# Shaping a minibinder for a PARP catalytic domain

The site on this PARP catalytic domain-containing protein from the Acinetobacter calcoaceticus/baumannii complex mixes aromatic rings, charged side chains and exposed backbone. A 63-residue minibinder must cover its greasy patches while supplying partners for the polar groups it buries.

Target sequence: MYTQNDIQAYFEHLQNIDNSELNHPLYQNSNIFFHGTSLENYKKILKSGFKKEHSQFQACYFNKSIRISQKYAISKSETSPVLIAVNLDFIFSNEEYKEKYQLKDTDLKIHSDIPADKIIHVIYL

Starting binder: NEIKRRLFEMLDRLVELYATDREAYKKNRKAFRKLLRYYVKTYGLGDDPEEAEFFSRYANLDQ

This is the structural model for those sequences.
Amino acid sequence: MYTQNDIQAYFEHLQNIDNSELNHPLYQNSNIFFHGTSLENYKKILKSGFKKEHSQFQACYFNKSIRISQKYAISKSETSPVLIAVNLDFIFSNEEYKEKYQLKDTDLKIHSDIPADKIIHVIYL
Amino acid sequence: NEIKRRLFEMLDRLVELYATDREAYKKNRKAFRKLLRYYVKTYGLGDDPEEAEFFSRYANLDQ
Repeated sequence: MYTQNDIQAYFEHLQNIDNSELNHPLYQNSNIFFHGTSLENYKKILKSGFKKEHSQFQACYFNKSIRISQKYAISKSETSPVLIAVNLDFIFSNEEYKEKYQLKDTDLKIHSDIPADKIIHVIYL
Repeated sequence: NEIKRRLFEMLDRLVELYATDREAYKKNRKAFRKLLRYYVKTYGLGDDPEEAEFFSRYANLDQ
């Protein structure tokens, strides 16, 4: 549905501060979320997926907002921050996960590992 | 909490500076990380689960 090029163009569109996330189809009409982190962590995630055991609260964290995810990435890495785009359709469409996530505003908390094959694209900041 | 508010303001500034002024970014990031480490060391991650999750993400405590 949405390609790597679509996600990259969305990111580039948002670099103009006057442009809104809320009105974009990728925000409105998809379950694509972002995880801001370091390049070093991304390499581990590519190998093993997102692991809930690596968090104090046994959860994997994502955000619908690119701009918020950039804050996470910048906080975690001085020189090599990245944004990881993931397709989370399987979380929202599968009864198995109904009781395993909390969405508060843009912040998504998932009490399950997320396989690396859900990664659509990475943006090198 | 004034320190927490300042941390959020500094982080917003860092995102802007990363794109516009890498020299200022480096200086401001150093100050941000020092204040963040001080906050976590002094107050811990806190008793509020939402705040604790936030500080662990920004303090490089999570992946």

All structures and binding effects here come from computation, not experiment. Each step mutates the parent sequence, the best binder so far.

## Step 1: p.Glu50Gly, p.Ala59Gly, p.Asp62Asn

Binder Glu50 forms a salt bridge with target Lys104, Asp62 touches target Ser55 and Gln56, and Ala59 has no steady contact. Scoring these mutations suggests poorer binding. No reliable pose emerges; the lost charges or the glycines' flexibility may be responsible.

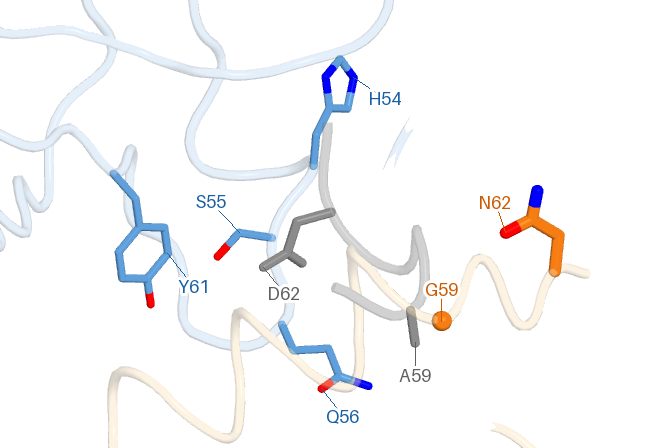
p.Asp62Asn and p.Ala59Gly, overlaid on the parent's pose near target His54, Ser55, Gln56 and Tyr61, with old side chains gray, new ones orange and target residues blue. Dashes in these pictures mark polar contacts in a single prediction; some don't hold up in repeat predictions, and the text doesn't count them.

## Step 2: p.Val15Ala, p.Leu45Met, p.Gln63Phe

Binder Val15 rests against target Gln70 and Lys71, Leu45 grazes target Gln56, and Gln63 hydrogen-bonds with target His35, His54 and Lys76. On this prediction, the trio would make binding weaker. The pose is uncertain, leaving the cause open.

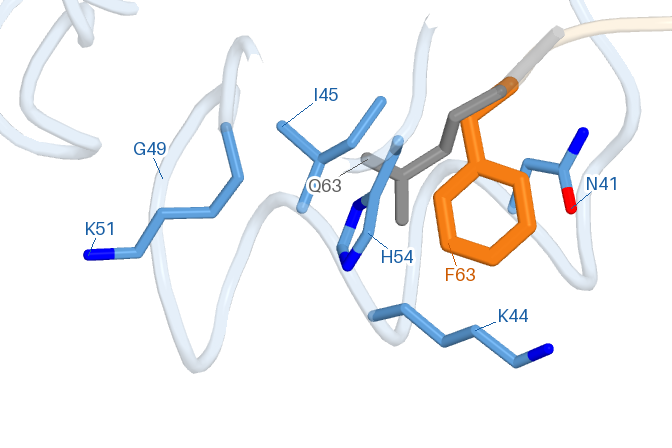
p.Gln63Phe near target Asn41, Ile45 and His54.

## Step 3: p.Val15Ala

Alone, this mutation trims the binder side chain lying against target Gln70 and Lys71. It weakens predicted binding, again without a dependable pose. Alanine is probably too small to preserve valine's packing.

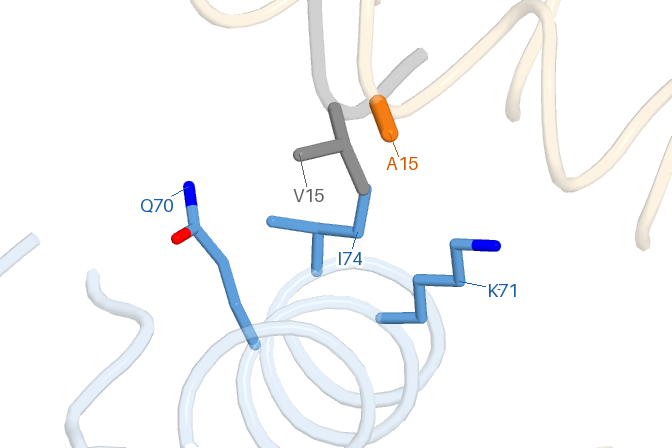
p.Val15Ala beside target Gln70, Lys71 and Ile74.

## Step 4: p.Tyr18Arg, p.Arg57Phe, p.Tyr58Phe

Binder Tyr18 covers target Ile74, Pro81 and Leu125. Arg57 meets target Tyr61, Tyr72 and Asp107, while Tyr58 contacts target Lys71, Tyr72 and Ser75. Scoring suggests poorer binding. Binder Arg18 finds new backbone hydrogen bonds, but Phe57 only touches target Lys76 and Phe58 disengages. Losing the salt bridge to target Asp107 plausibly contributes.

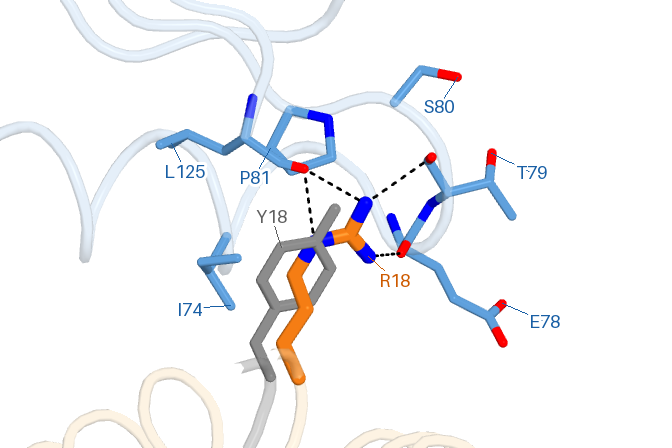
p.Tyr18Arg among target Ile74, Glu78, Thr79, Pro81 and Leu125.

## Step 5: p.Lys34Ser, p.Glu53Val, p.Arg57Leu

Binder Lys34 has no steady partner, whereas Glu53 and Arg57 form salt bridges with target Lys109 and Asp107, respectively. On this prediction, the mutations would make binding much weaker. No trustworthy pose results, but hydrophobic replacements cannot make either bridge, a likely cost.

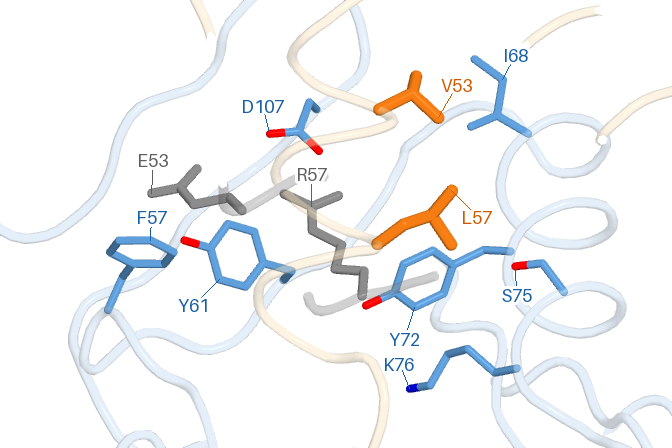
p.Arg57Leu and p.Glu53Val near target Phe57, Tyr61, Tyr72 and Asp107.

## Step 6: p.Glu53Asp

Binder Glu53 lies against target Phe57, hydrogen-bonds to target Tyr61 and pairs with target Lys109. The mutation strengthens predicted binding and enters the parent sequence. Aspartate keeps these interactions, so contacts do not explain the gain; a shorter side chain may lose less freedom on binding.

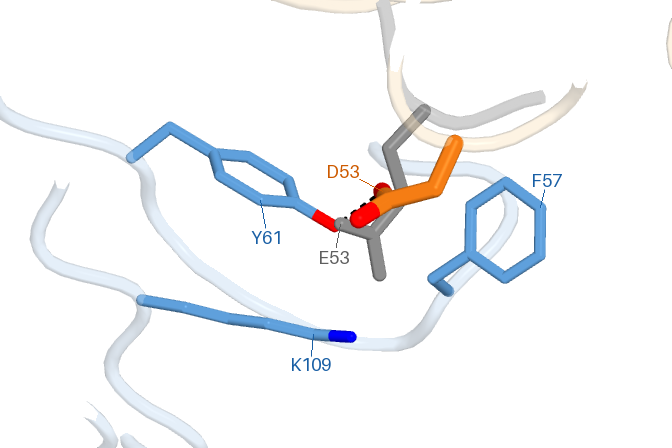
p.Glu53Asp with target Phe57, Tyr61 and Lys109.

## Step 7: p.Arg29His, p.Tyr58Arg, p.Gln63Asp

Binder Arg29 hydrogen-bonds to the target backbone at Ile74 and Ser75, Tyr58 leans on target Lys71 and Tyr72, and Gln63 nestles against target Ile45 and His54. Scoring suggests poorer binding. Binder His29 keeps the bond to target Ile74, but Arg58 and Asp63 lose steady contact, which probably explains the decline.

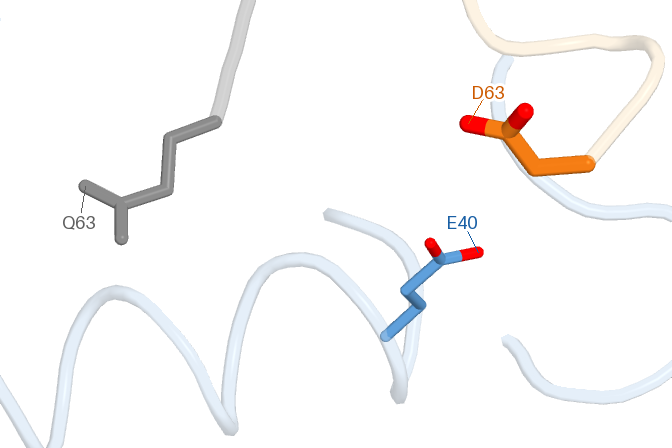
p.Gln63Asp near target Glu40, with the old binder overlaid on the new pose.

## Step 8: p.Arg29His, p.Tyr58Phe, p.Leu61Asp

Binder Arg29 again starts on the target backbone at Ile74 and Ser75, and Tyr58 on target Lys71 and Tyr72; Leu61 brushes target His54. On this prediction, the combination would make binding stronger, and all three mutations join the parent sequence.

Binder His29 hydrogen-bonds to the target backbone at Ile74 and Ser77, Phe58 stays against target Tyr72, and the Asp61 backbone bonds to target Asn41. The first two also appear in poorer variants, so context seems to matter, and no single mutation earns the credit.

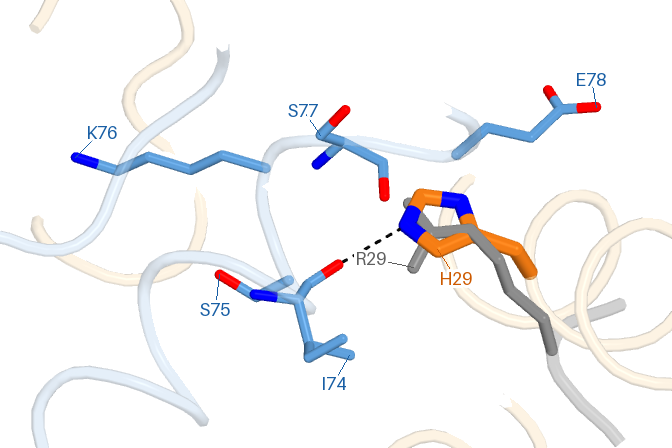
p.Arg29His along target Ile74 through Glu78.

## Step 9: p.Leu11Phe, p.Tyr18Trp, p.Arg57Met

Binder Leu11 touches target Lys71, Ile74 and Ser75; Tyr18 covers target Ile74, Pro81 and Leu125; and Arg57 pairs with target Asp107. These mutations greatly weaken predicted binding. Binder Phe11 trades target Ile74 for Tyr72, and Trp18 loses target Pro81 and a hydrogen bond to the target backbone. Binder Met57 preserves packing on target Tyr61 and Tyr72 but forfeits the salt bridge, a possible cause.

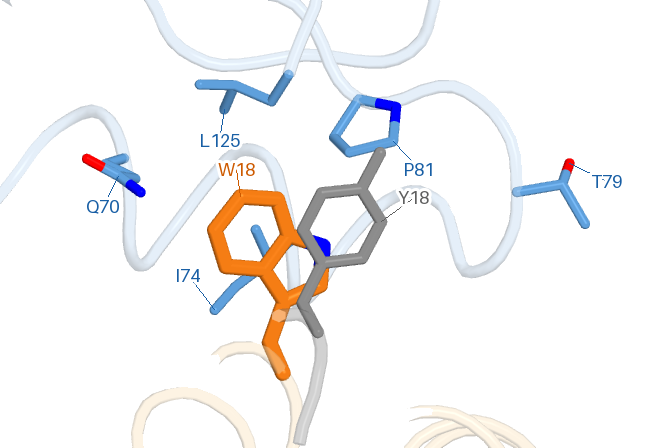
p.Tyr18Trp near target Ile74, Pro81 and Leu125.

## Step 10: p.Asp12Tyr, p.Asp53Trp, p.Asp62Tyr

Binder Asp12 and Asp53 pair with target Lys71 and Lys109, respectively, and Asp62 touches target His54. Scoring suggests poorer binding. The new rings still contact those residues, but both salt bridges vanish, as does the hydrogen bond to target Tyr61. Aromatic bulk apparently cannot replace this charge pairing.

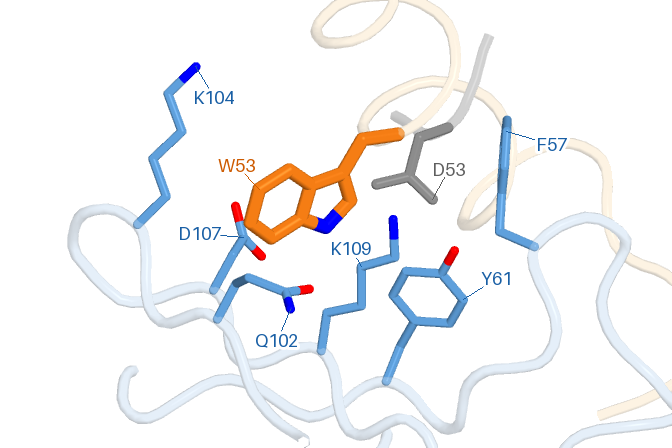
p.Asp53Trp among target Tyr61, Lys104, Asp107 and Lys109.

## Step 11: p.Leu11Phe

Binder Leu11, against target Lys71, Ile74 and Ser75, now changes alone. On this prediction, phenylalanine would make binding weaker. It reaches target Tyr72, but both it and binder Leu14 lose target Ile74. The ring may disturb neighboring packing in this background.

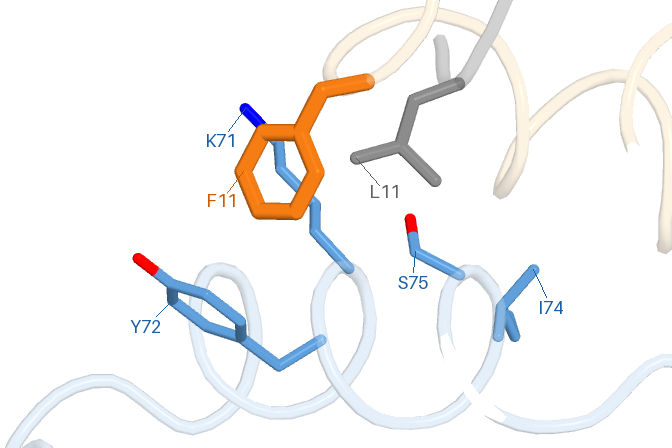
p.Leu11Phe against target Lys71, Tyr72, Ile74 and Ser75.

## Step 12: p.Gln63Ser

The binder's terminal Gln63 sits against target Ile45 and His54, its backbone hydrogen-bonding to target His35, Thr37 and Lys76. The mutation weakens predicted binding. Serine only skims the site and those bonds disappear, suggesting that the longer side chain holds the terminus in place.

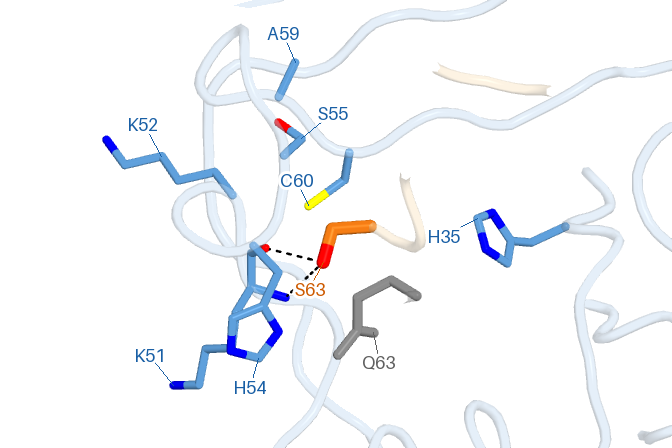
p.Gln63Ser near target His35, Lys51 and His54, with the old binder overlaid on the new pose.

## Step 13: p.Val15Trp, p.Ser56Ile, p.Arg57Ile

Binder Val15 touches target Ile74, Ser56 grazes target Gln56 and Phe57, and Arg57 pairs with target Asp107. Scoring suggests much poorer binding. Without a credible pose, crowding and the lost charge are only candidate explanations.

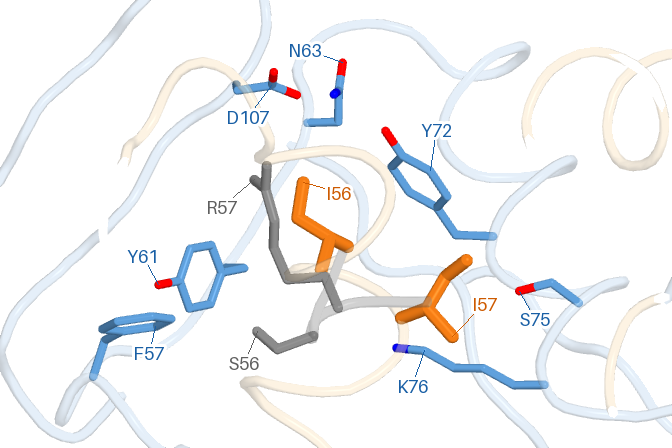
p.Arg57Ile and p.Ser56Ile near target Phe57, Tyr61, Tyr72 and Asp107.

## Step 14: p.His29Phe

Binder His29 hydrogen-bonds to the target backbone at Ile74 and Ser77. On this prediction, phenylalanine would make binding much weaker. It lies along target Ser75 through Glu78 without those bonds. Arginine and histidine can both donate hydrogen bonds, while phenylalanine likely leaves this backbone unsatisfied.

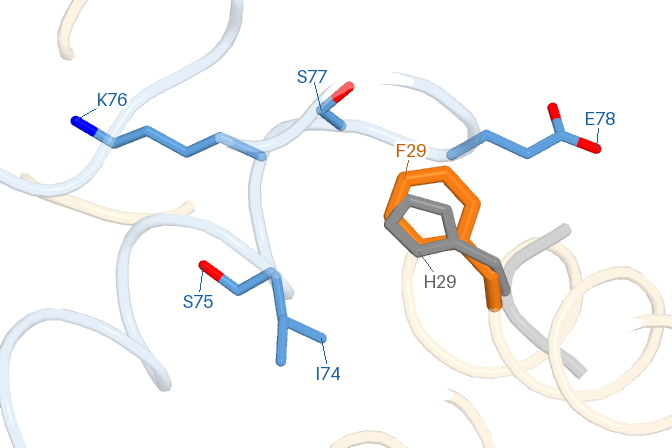
p.His29Phe along target Ile74 through Glu78.

## Step 15: p.Leu11Phe, p.Tyr18Trp, p.Val40Ile

Binder Leu11 contacts target Lys71, Ile74 and Ser75, Tyr18 covers target Ile74, Pro81 and Leu125, and Val40 has no steady partner. Together the mutations strengthen predicted binding, and all enter the parent sequence.

Binder Phe11 reaches target Tyr72, Trp18 rests on target Ile74 and Leu125, and Ile40 stays off the interface. Since p.Leu11Phe alone is unfavorable, its companions seem to compensate, though the contacts do not show how. The contrast with step 9 points toward keeping binder Arg57, but position 40 differs too.

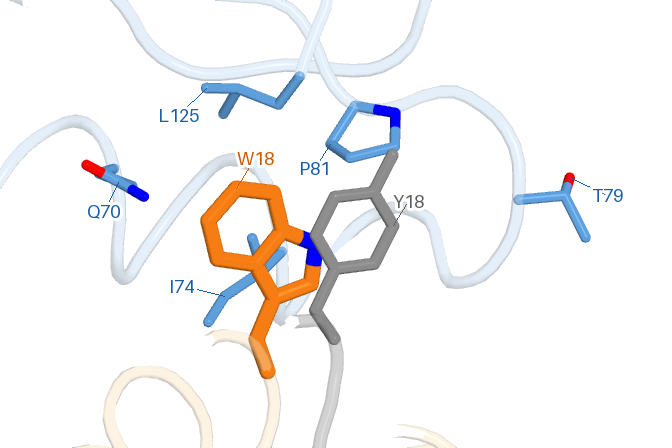
p.Tyr18Trp near target Gln70, Ile74 and Leu125.

## Step 16: p.Arg6Lys, p.Leu45Phe, p.Arg57Met

Binder Arg6 has no steady contact, Leu45 touches target Phe57, and Arg57 bonds with target Tyr72 and Asp107. Scoring suggests much poorer binding. Binder Lys6 remains unengaged and Phe45 adds target Gln56. Binder Met57 keeps its aromatic neighbors but loses both polar interactions, the likeliest cost.

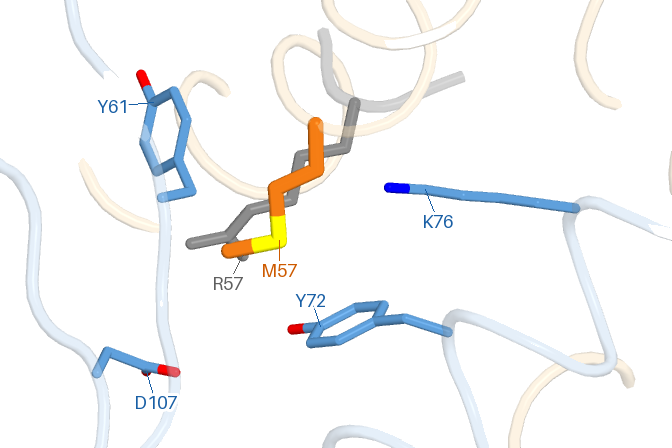
p.Arg57Met with target Tyr61, Tyr72, Lys76 and Asp107.

## The resulting binder

The best design comes from step 15 and carries p.Leu11Phe, p.Tyr18Trp, p.Arg29His, p.Val40Ile, p.Glu53Asp, p.Tyr58Phe and p.Leu61Asp. Its predicted binding is far better than the starting binder's, with a confidently modelled interface.

Final binder: NEIKRRLFEMFDRLVELWATDREAYKKNHKAFRKLLRYYIKTYGLGDDPEEADFFSRFANDDQ

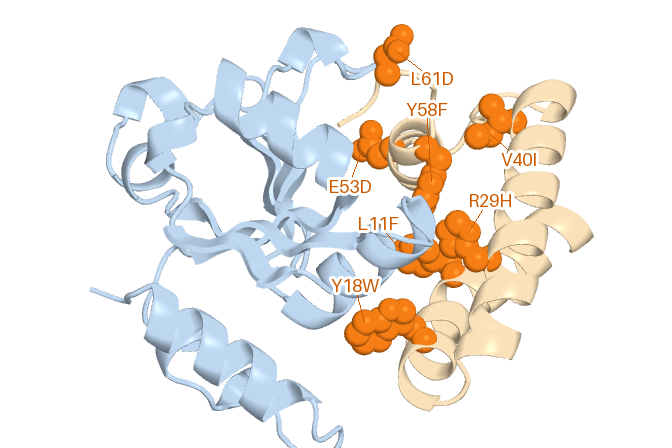
The final complex, with the target pale blue, the binder pale orange and side chains that differ from the start as orange spheres.

## What this target wants

The predictions favor hydrophobic cover around target Lys71 to Ser75, supplied by binder Phe11, Val15, Trp18 and Phe58, with the rings favored only in combination with other mutations. Binder position 29 needs a hydrogen-bond donor, such as histidine, for the backbone beside this patch, and Gln63 appears to anchor the terminus near target His35 and His54.

They also favor complementary charges: binder Asp53 facing target Lys109, Arg57 facing target Asp107, and acids at binder positions 12 and 50 facing target Lys71 and Lys104. Every variant lacking binder Arg57 fares worse, although it never changes alone.

The predictions argue against shrinking binder Val15 or Gln63, placing phenylalanine at binder position 29, or trading salt bridges for hydrophobic bulk.